Researcher: A histidine on one helix of the target, a peptidase M15A C-terminal domain-containing protein, sits among aromatic rings from our nanobody.

The target is: MKGGVYRMLTKYFTIKELSHSDTAVARGIDNTPTGEVVHNLTELVENVLDPLREKYGKPIRVSSGYRSAVLNRSVNGATSSQHLLGQAADITVGSKEGNRRLFEIIRKELPFDQLIDEKDFSWVHVSFRTGKNRKQVLKL

The starting nanobody is: QLQLVESGGGLVQAGGSLRLSCTASGSTYLEGWFRQGPGKEREFVAYIFSEDDETYYADSVKGRFTISRDNAKNTLYLQMNSLKSEDTAVYYCAAHRLYSTSKRVWGKGTRVTVSS

Predicted complex (target, then binder):
């Protein structure tokens, strides 16, 4: 039986979703991840995003996951951004109150490298590094 | 009860080839291969997406290793060519249960030793 096979890496999130960018499509930028990036995204999903989705109980949108070097420059991303490595995702549920809930679930119950309240819970940035998590909490 | 059984490891001279197999019991998604060399952390080797059979490789093995899957036999393969001493490691297959966000399941591993 293969009914759930196409979601094997994650229960709720896929690599395609984590590497998709509307900006990349609009600007003709190739945002195809390498094997190293796919591995990092898999770790992020398995340890953070899937458990978060299950605890939150409702859909969570990934507004930005992996960003290639070209894409990262085109959106003025930091040169040391964890999005470049597939270690980070920007997520939202479409409301500040909901995003605060996401932030608190991660902070209290899940592993993470960085957890950032972006622009007063306009979205949440979360990253994960296997064996190297700093558990850094920021408000930007 | 998910069980993963790897096989095919052994001693091989540099430049040689080996084929690893991993057979899973139960309702699983066979995800890929990892390895752990002496004194090192377990590291990613290869993934295969089940839906599109898309494959991804660590840079260190790209072009030399090929991952494949036989869904009828619930078996994952790793063909290893042009082996180098740095490929010496215990190789593990990894899988997920189809209906759970539970952690990745590991096999017992199969040892590969590449001699010069």
């Amino acid at each position: 039986m293969k009914g759930g096979v196409y979601r094997m890496l994650t229960k709720y999130f896929t690599i395609k979703e984590l590497s998709h960018s509307d900006t990349a499509v609009a600007r003709g930028i190739d945002n195809t991840p390498t094997g190293e990036v796919v591995h990092n995204l898999t770790e992020l999903v398995e340890n953070v995003l899937d458990p978060l989705r299950e605890k939150y109980g409702k859909p969570i949108r990934v507004s930005s996951g992996y960003r290639s070097a070209v894409l990262n420059r085109s959106v003025n991303g930091a040169t040391s951004s964890q999005h470049l490595l597939g270690q980070a995702a920007d997520i939202t549920v479409g409301s500040k109150e909901g995003n605060r809930r996401l932030f608190e679930i991660i902070r209290k119950e899940l592993p993470f490298d960085q957890l950032i309240d972006e622009k007063d819970f306009s979205w949440v940035h979360v990253s994960f590094r296997t064996g190297k998590n700093r558990k850094q909490v920021l408000k930007l | 009860q998910l069980q993963l059984v790897e096989s095919g490891g052994g001693l091989v001279q540099a430049g040689g080839s080996l084929r690893l197999s991993c057979t899973a019991s139960g309702s699983t998604y066979l995800e890929g291969w990892f390895r752990q060399g002496p004194g090192k952390e377990r590291e990613f080797v290869a993934y295969i997406f089940s839906e599109d059979d898309e494959t991804y490789y660590a840079d260190s093995v790209k072009g030399r290793f090929t991952i494949s899957r036989d869904n009828a036999k619930n078996t994952l393969y790793l063909q290893m060519n042009s082996l180098k001493s740095e490929d010496t490691a215990v190789y593990y297959c990894a899988a997920h249960r189809l209906y759970s966000t539970s952690k990745r399941v590991w096999g017992k591993g199969t040892r590969v030793t590449v001699s010069s």

What surrounds that histidine?

Modeller: Numbering each chain sequentially, without an antibody scheme, it is target His39, met by binder Phe34, Phe44 and Tyr47. Its helix also carries Val38, Thr42, Glu43 and Glu46, and a nearby target loop offers Met8 and Leu9. All structures and outcomes here are computed, and none is measured.

Researcher: What does the first step, S50G+Y56V, do?

Modeller: Binder Ser50 grazes target Tyr6 and Met8, while Tyr56 rests against target Gly35 and Val38. The pair is strongly disfavored by the calculation, and no reliable pose emerges. Valine may be too short to replace the ring, and glycine may loosen the loop.

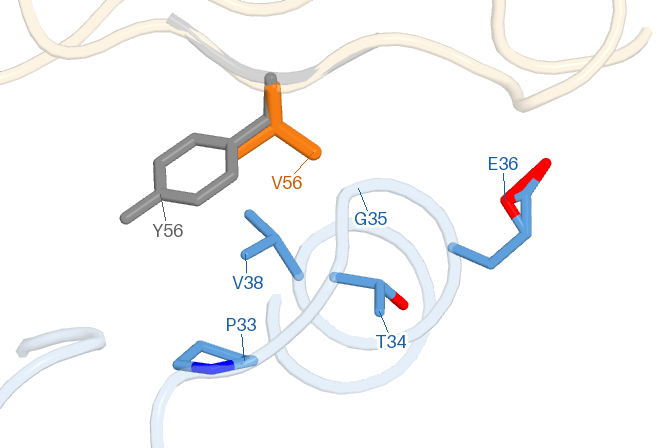
Y56V is overlaid on the earlier pose near target Pro33 to Glu36 and Val38, with the old side chain gray, the new one orange and target residues blue. The close-ups each come from a single predicted structure, whose polar contacts are dashed; only those that persist from model to model count as bonds in the text.

Researcher: And Y29N+K103G+R104K?

Modeller: Binder Tyr29 lies against target Met8, Lys103 has no steady partner, and Arg104 forms salt bridges with target Glu43 and Glu46. Predicted binding is greatly reduced. Without a dependable pose, lost aromatic packing is only one possible cause.

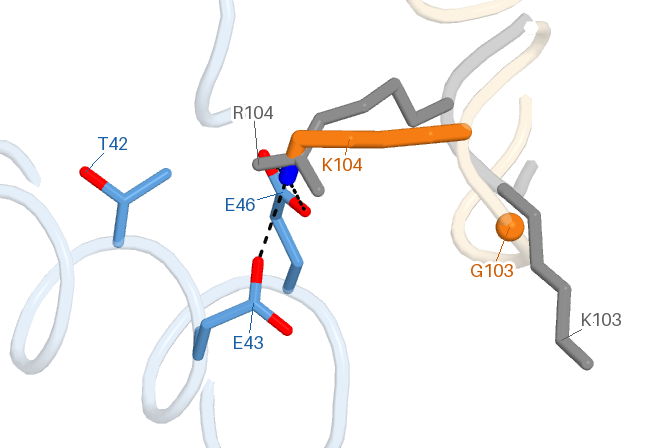
R104K and K103G are shown with target Thr42, Glu43 and Glu46.

Researcher: What about Y47I+H96S?

Modeller: Binder Tyr47 hydrogen-bonds to target His39 and presses against it and Thr42. Binder His96 contacts and hydrogen-bonds to target Glu46. This variant badly underperforms in silico and cannot be placed with confidence. Isoleucine lacks both ring and hydroxyl, which plausibly matters beside the target histidine.

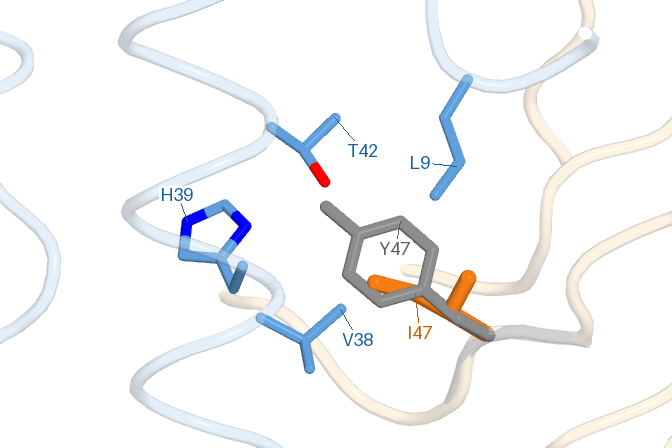
Y47I is overlaid on the earlier pose beside target Leu9, Val38, His39 and Thr42.

Researcher: How does Y56Q+H96N+R104Y fare?

Modeller: It replaces the ring on target Gly35 and Val38, the histidine at target Glu46, and the arginine bridging target Glu43 and Glu46. It is computed to be highly unfavorable, with no trustworthy pose. Losing packing and positive charge together could explain that.

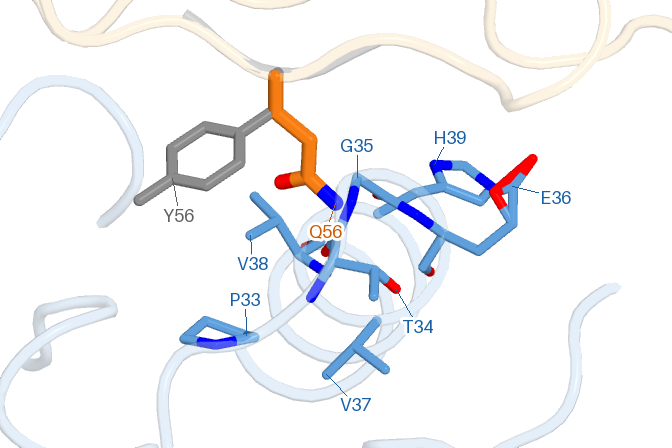
Y56Q is overlaid on the earlier pose along target Pro33 to His39.

Researcher: And Y47P+Y56T?

Modeller: Between them, these binder tyrosines cover target Gly35, Val38, His39 and Thr42. Predicted binding is sharply reduced, and the placement becomes uncertain. Small side chains probably cannot cover that helix face, and proline may also distort the binder's strand.

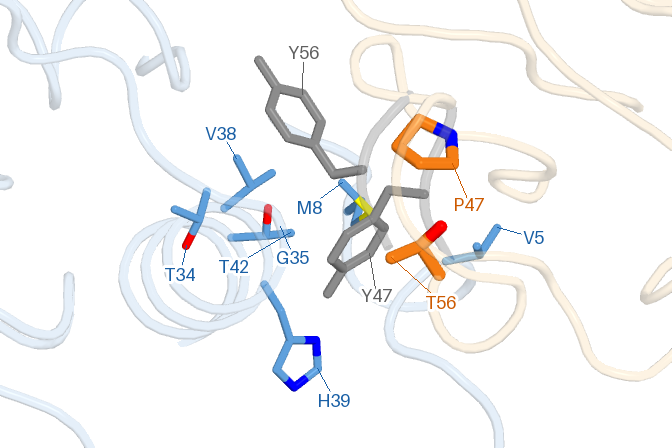
Y47P and Y56T appear with target residues including Gly35, Val38, His39 and Thr42.

Researcher: What happens with Y29N+S50T+Y99G?

Modeller: Binder Tyr29 leans on target Met8, Ser50 skims target Tyr6 and Met8, and Tyr99 just reaches target Lys11. The combination is heavily disfavored by the calculation, leaving no credible pose. Y29N recurs here, which casts suspicion on losing that ring without isolating it.

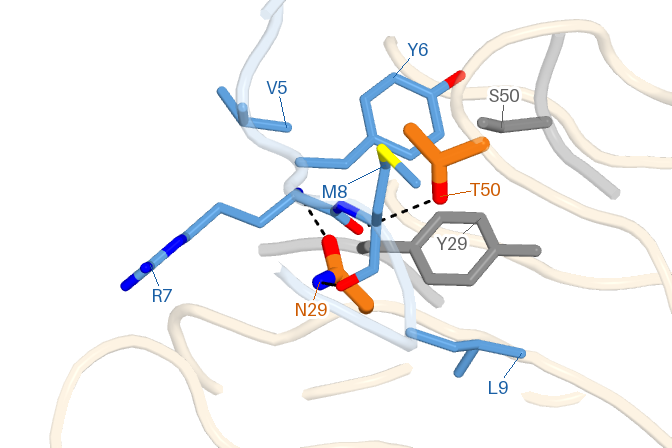
Y29N and S50T are shown near target Val5 to Leu9.

Researcher: What of E51D+R104Q?

Modeller: Binder Glu51 brushes target Val5, and Arg104 pairs with target Glu43 and Glu46. This step is computed to be very unfavorable. No pose is dependable, but neutral glutamine cannot form salt bridges, a likely cost on this acidic patch.

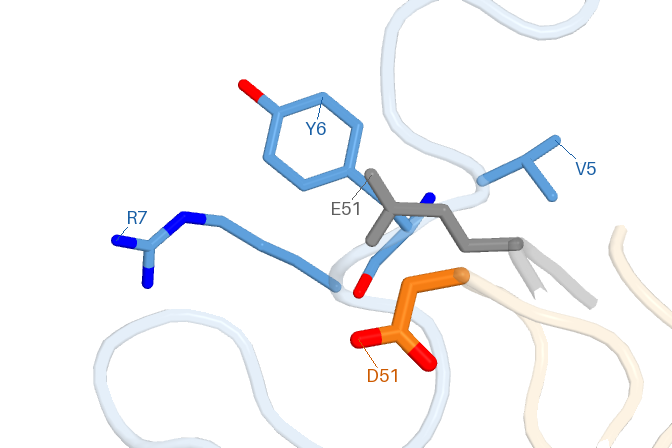
E51D is overlaid on the earlier pose near target Val5, Tyr6 and Arg7.

Researcher: And S50V+T101E?

Modeller: Binder Ser50 lightly touches target Tyr6 and Met8. Binder Thr101 sits against target Lys11 and Asp50 and hydrogen-bonds to target Glu54. The variant underperforms in silico by a wide margin, with no settled pose. The new glutamate may be repelled by those acids, although valine could also contribute.

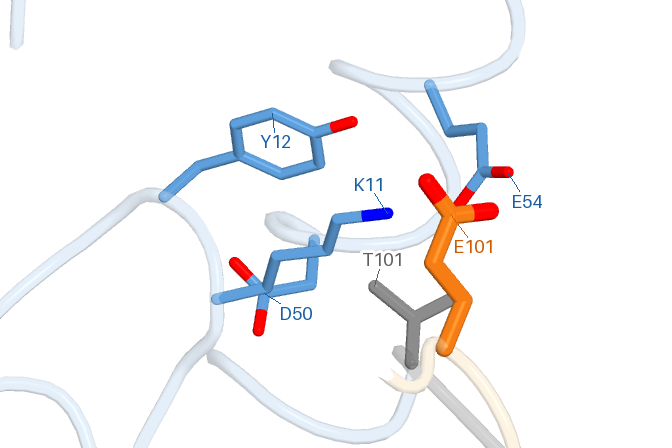
T101E is overlaid on the earlier pose among target Lys11, Tyr12, Asp50 and Glu54.

Researcher: How about R97P+R104K?

Modeller: Binder Arg97 has no lasting target contact, while Arg104 bridges target Glu43 and Glu46. Predicted binding is improved, so this replaces the starting design as the baseline. Lys104 keeps the salt bridges and adds a backbone hydrogen bond to Glu46. Binder Lys103 now touches Glu46 and hydrogen-bonds to target Asn47. Binder His96 loses its hold on Glu46, but binder Glu31 no longer sits close to that like charge. Eased repulsion or a proline-stiffened loop may help, though neither substitution is isolated.

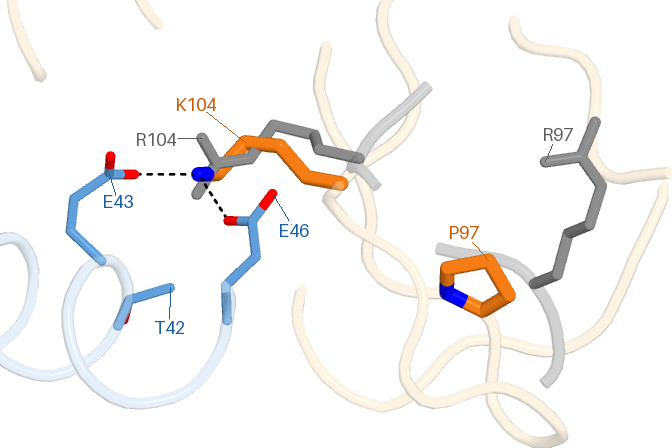
R104K and R97P are shown with target Thr42, Glu43 and Glu46.

Researcher: From there, what does L30Y+K104R do?

Modeller: Binder Leu30 hardly reaches target Thr42, and Lys104 engages target Glu43 and Glu46. The pair is favored by the calculation and becomes the baseline. Tyr30 settles against target Leu9 and Thr42 and hydrogen-bonds to Glu46. The restored Arg104 bridges Glu43 and rests on Glu46. Binder Phe49 gains contact with target Leu9, and His96 with Glu46, while binder Asp52 and Glu54 lose salt bridges to target Lys16. The larger ring plausibly fills space between the target's loop and helix.

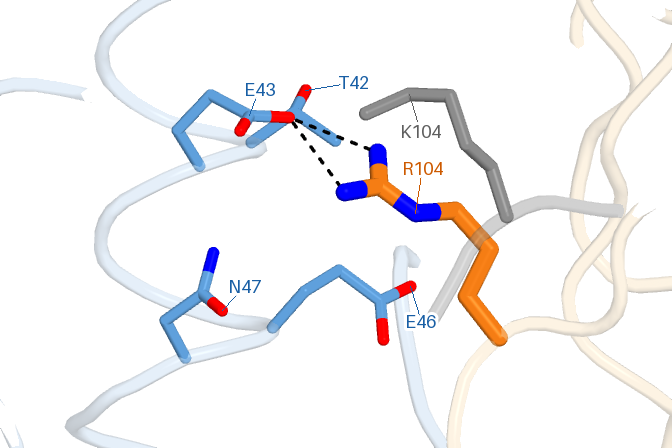
K104R is shown beside target Thr42, Glu43, Glu46 and Asn47.

Researcher: And D53G+H96S+R104K?

Modeller: Binder Asp53 has no steady partner. His96 touches target Thr10 and hydrogen-bonds to Glu46, and Arg104 meets target Glu43 and Glu46. Predicted binding is essentially unchanged, so the baseline stays. In a shifted pose, Ser96 hydrogen-bonds to target Lys11, and Lys104 bridges both glutamates. Polar gains, including binder Asp52 with target Lys16, may offset packing lost by binder Tyr29 and Phe49. Tolerance of H96S here suggests that Y47I was the greater problem earlier.

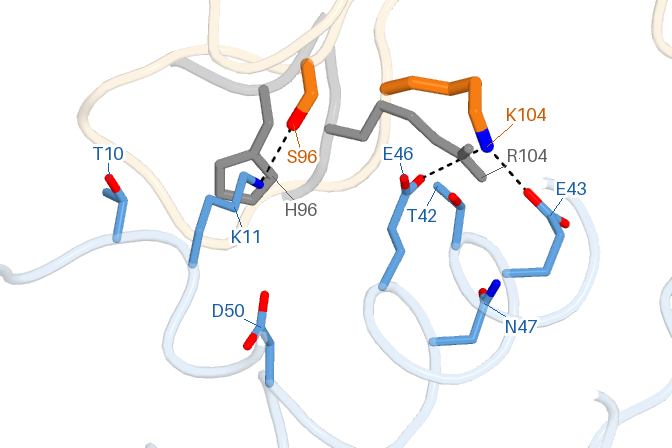
R104K and H96S appear with target residues including Thr10, Lys11, Glu43 and Glu46.

Researcher: What comes of Y30M+Y47N?

Modeller: Binder Tyr30 contacts target Leu9, Thr42 and Glu46, while Tyr47 covers target Val38, His39 and Thr42. The calculation strongly disfavors this step and yields no convincing pose. Both rings and their hydroxyls disappear, probably hollowing out the interface's center.

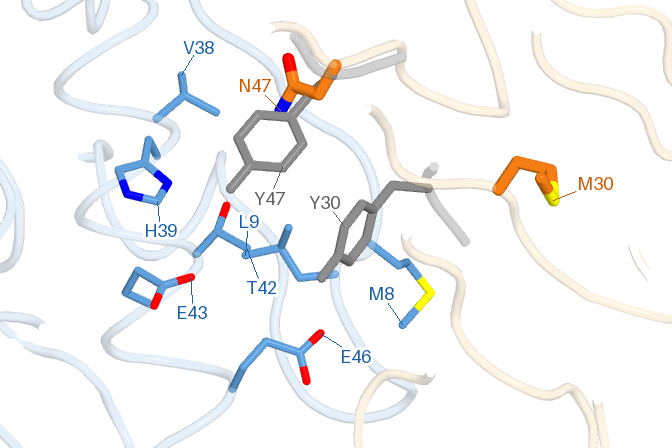
Y47N and Y30M are overlaid on the earlier pose near target residues including Leu9, His39, Thr42 and Glu46.

Researcher: And Y29D+F49A?

Modeller: Binder Tyr29 lies along target Met8, Thr10 and Lys11, and Phe49 against target Leu9 and Val38. Predicted binding is greatly reduced, and no placement is reliable. Aspartate and alanine presumably offer too little nonpolar surface there.

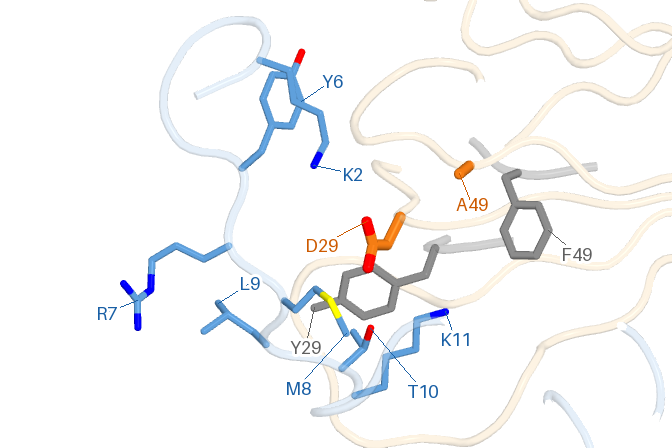
Y29D and F49A are shown with target Lys2 and Tyr6 to Lys11.

Researcher: What about H96K+Y99G+S100T?

Modeller: Binder His96 rests on target Thr10 and Glu46, hydrogen-bonding to the latter. Tyr99 and Ser100 only graze target Lys11. This variant outperforms the baseline in silico and takes its place. Lys96 keeps the Thr10 contact and forms a salt bridge with Glu46, which loses its hydrogen bond from binder Tyr30. Gly99 has no steady contact, and Thr100 remains marginal. Binder Asp52 and Asp59 gain packing against target Val5 and Glu36, respectively. A full positive charge at Glu46 is a likely benefit, though the loop substitutions may share the credit.

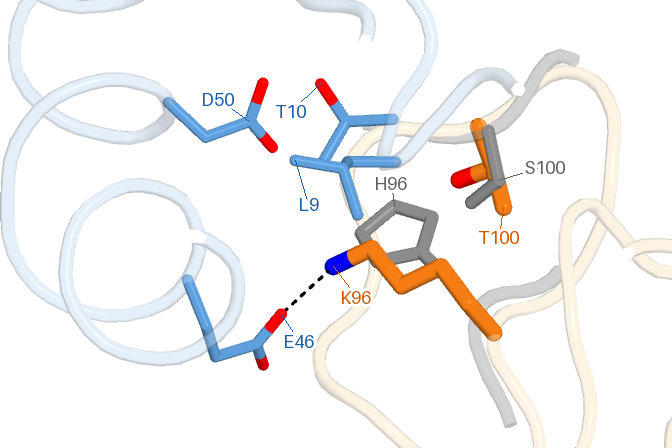
H96K and S100T are shown with target Leu9, Thr10, Glu46 and Asp50.

Researcher: How does F49I+E54D fare?

Modeller: Binder Phe49 now contacts target Arg7, Leu9, Ile15 and Val38, and binder Glu54 leans on Arg7. The pair is computed to be unfavorable, so the baseline holds. Ile49 retains only Arg7 and Ile15. Asp54 gains a salt bridge to Arg7, but binder Asp52 loses its own, along with its contact with target Val5, and binder Tyr56 stops packing against Arg7. Exchanging salt bridges apparently cannot repay the lost packing.

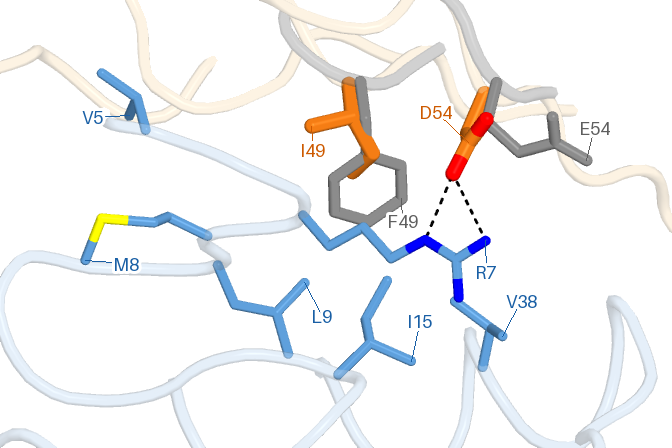
F49I and E54D appear with target residues including Arg7, Leu9, Ile15 and Val38.

Researcher: Which design is best overall?

Modeller: The one carrying L30Y+H96K+R97P+Y99G+S100T. Its predicted binding is greatly improved over the start, and its interface is modelled with confidence.

Its sequence is: QLQLVESGGGLVQAGGSLRLSCTASGSTYYEGWFRQGPGKEREFVAYIFSEDDETYYADSVKGRFTISRDNAKNTLYLQMNSLKSEDTAVYYCAAKPLGTTSKRVWGKGTRVTVSS

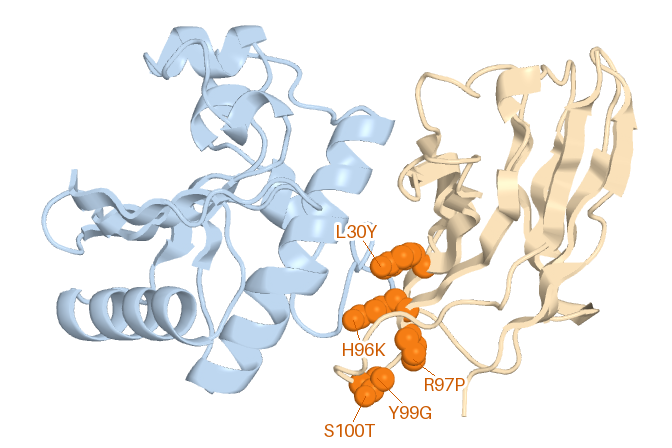
The whole final complex shows the target in pale blue and the binder in pale orange, with side chains that differ from the start as orange spheres.

Researcher: So what does this target want from a binder?

Modeller: The predictions favor aromatic coverage of its helix and loop. Binder Phe34, Phe44 and Tyr47 surround target His39, and Tyr56 covers target Gly35 and Val38. Binder Tyr30 and Phe49 share target Leu9, while Tyr29 follows target Met8, Thr10 and Lys11.

They also favor complementary charge: lysine at binder position 96 and arginine or lysine at 104 for the target's Glu43 and Glu46 patch, and an acid such as binder Asp52 for target Arg7. Small, neutral Thr101 appears to suit its place by target Glu54.

Because substitutions come in groups, individual roles remain inferences. Still, the predictions argue against shrinking the binder's rings at 29, 30, 47, 49 or 56, neutralizing 104, or placing an acid at 101.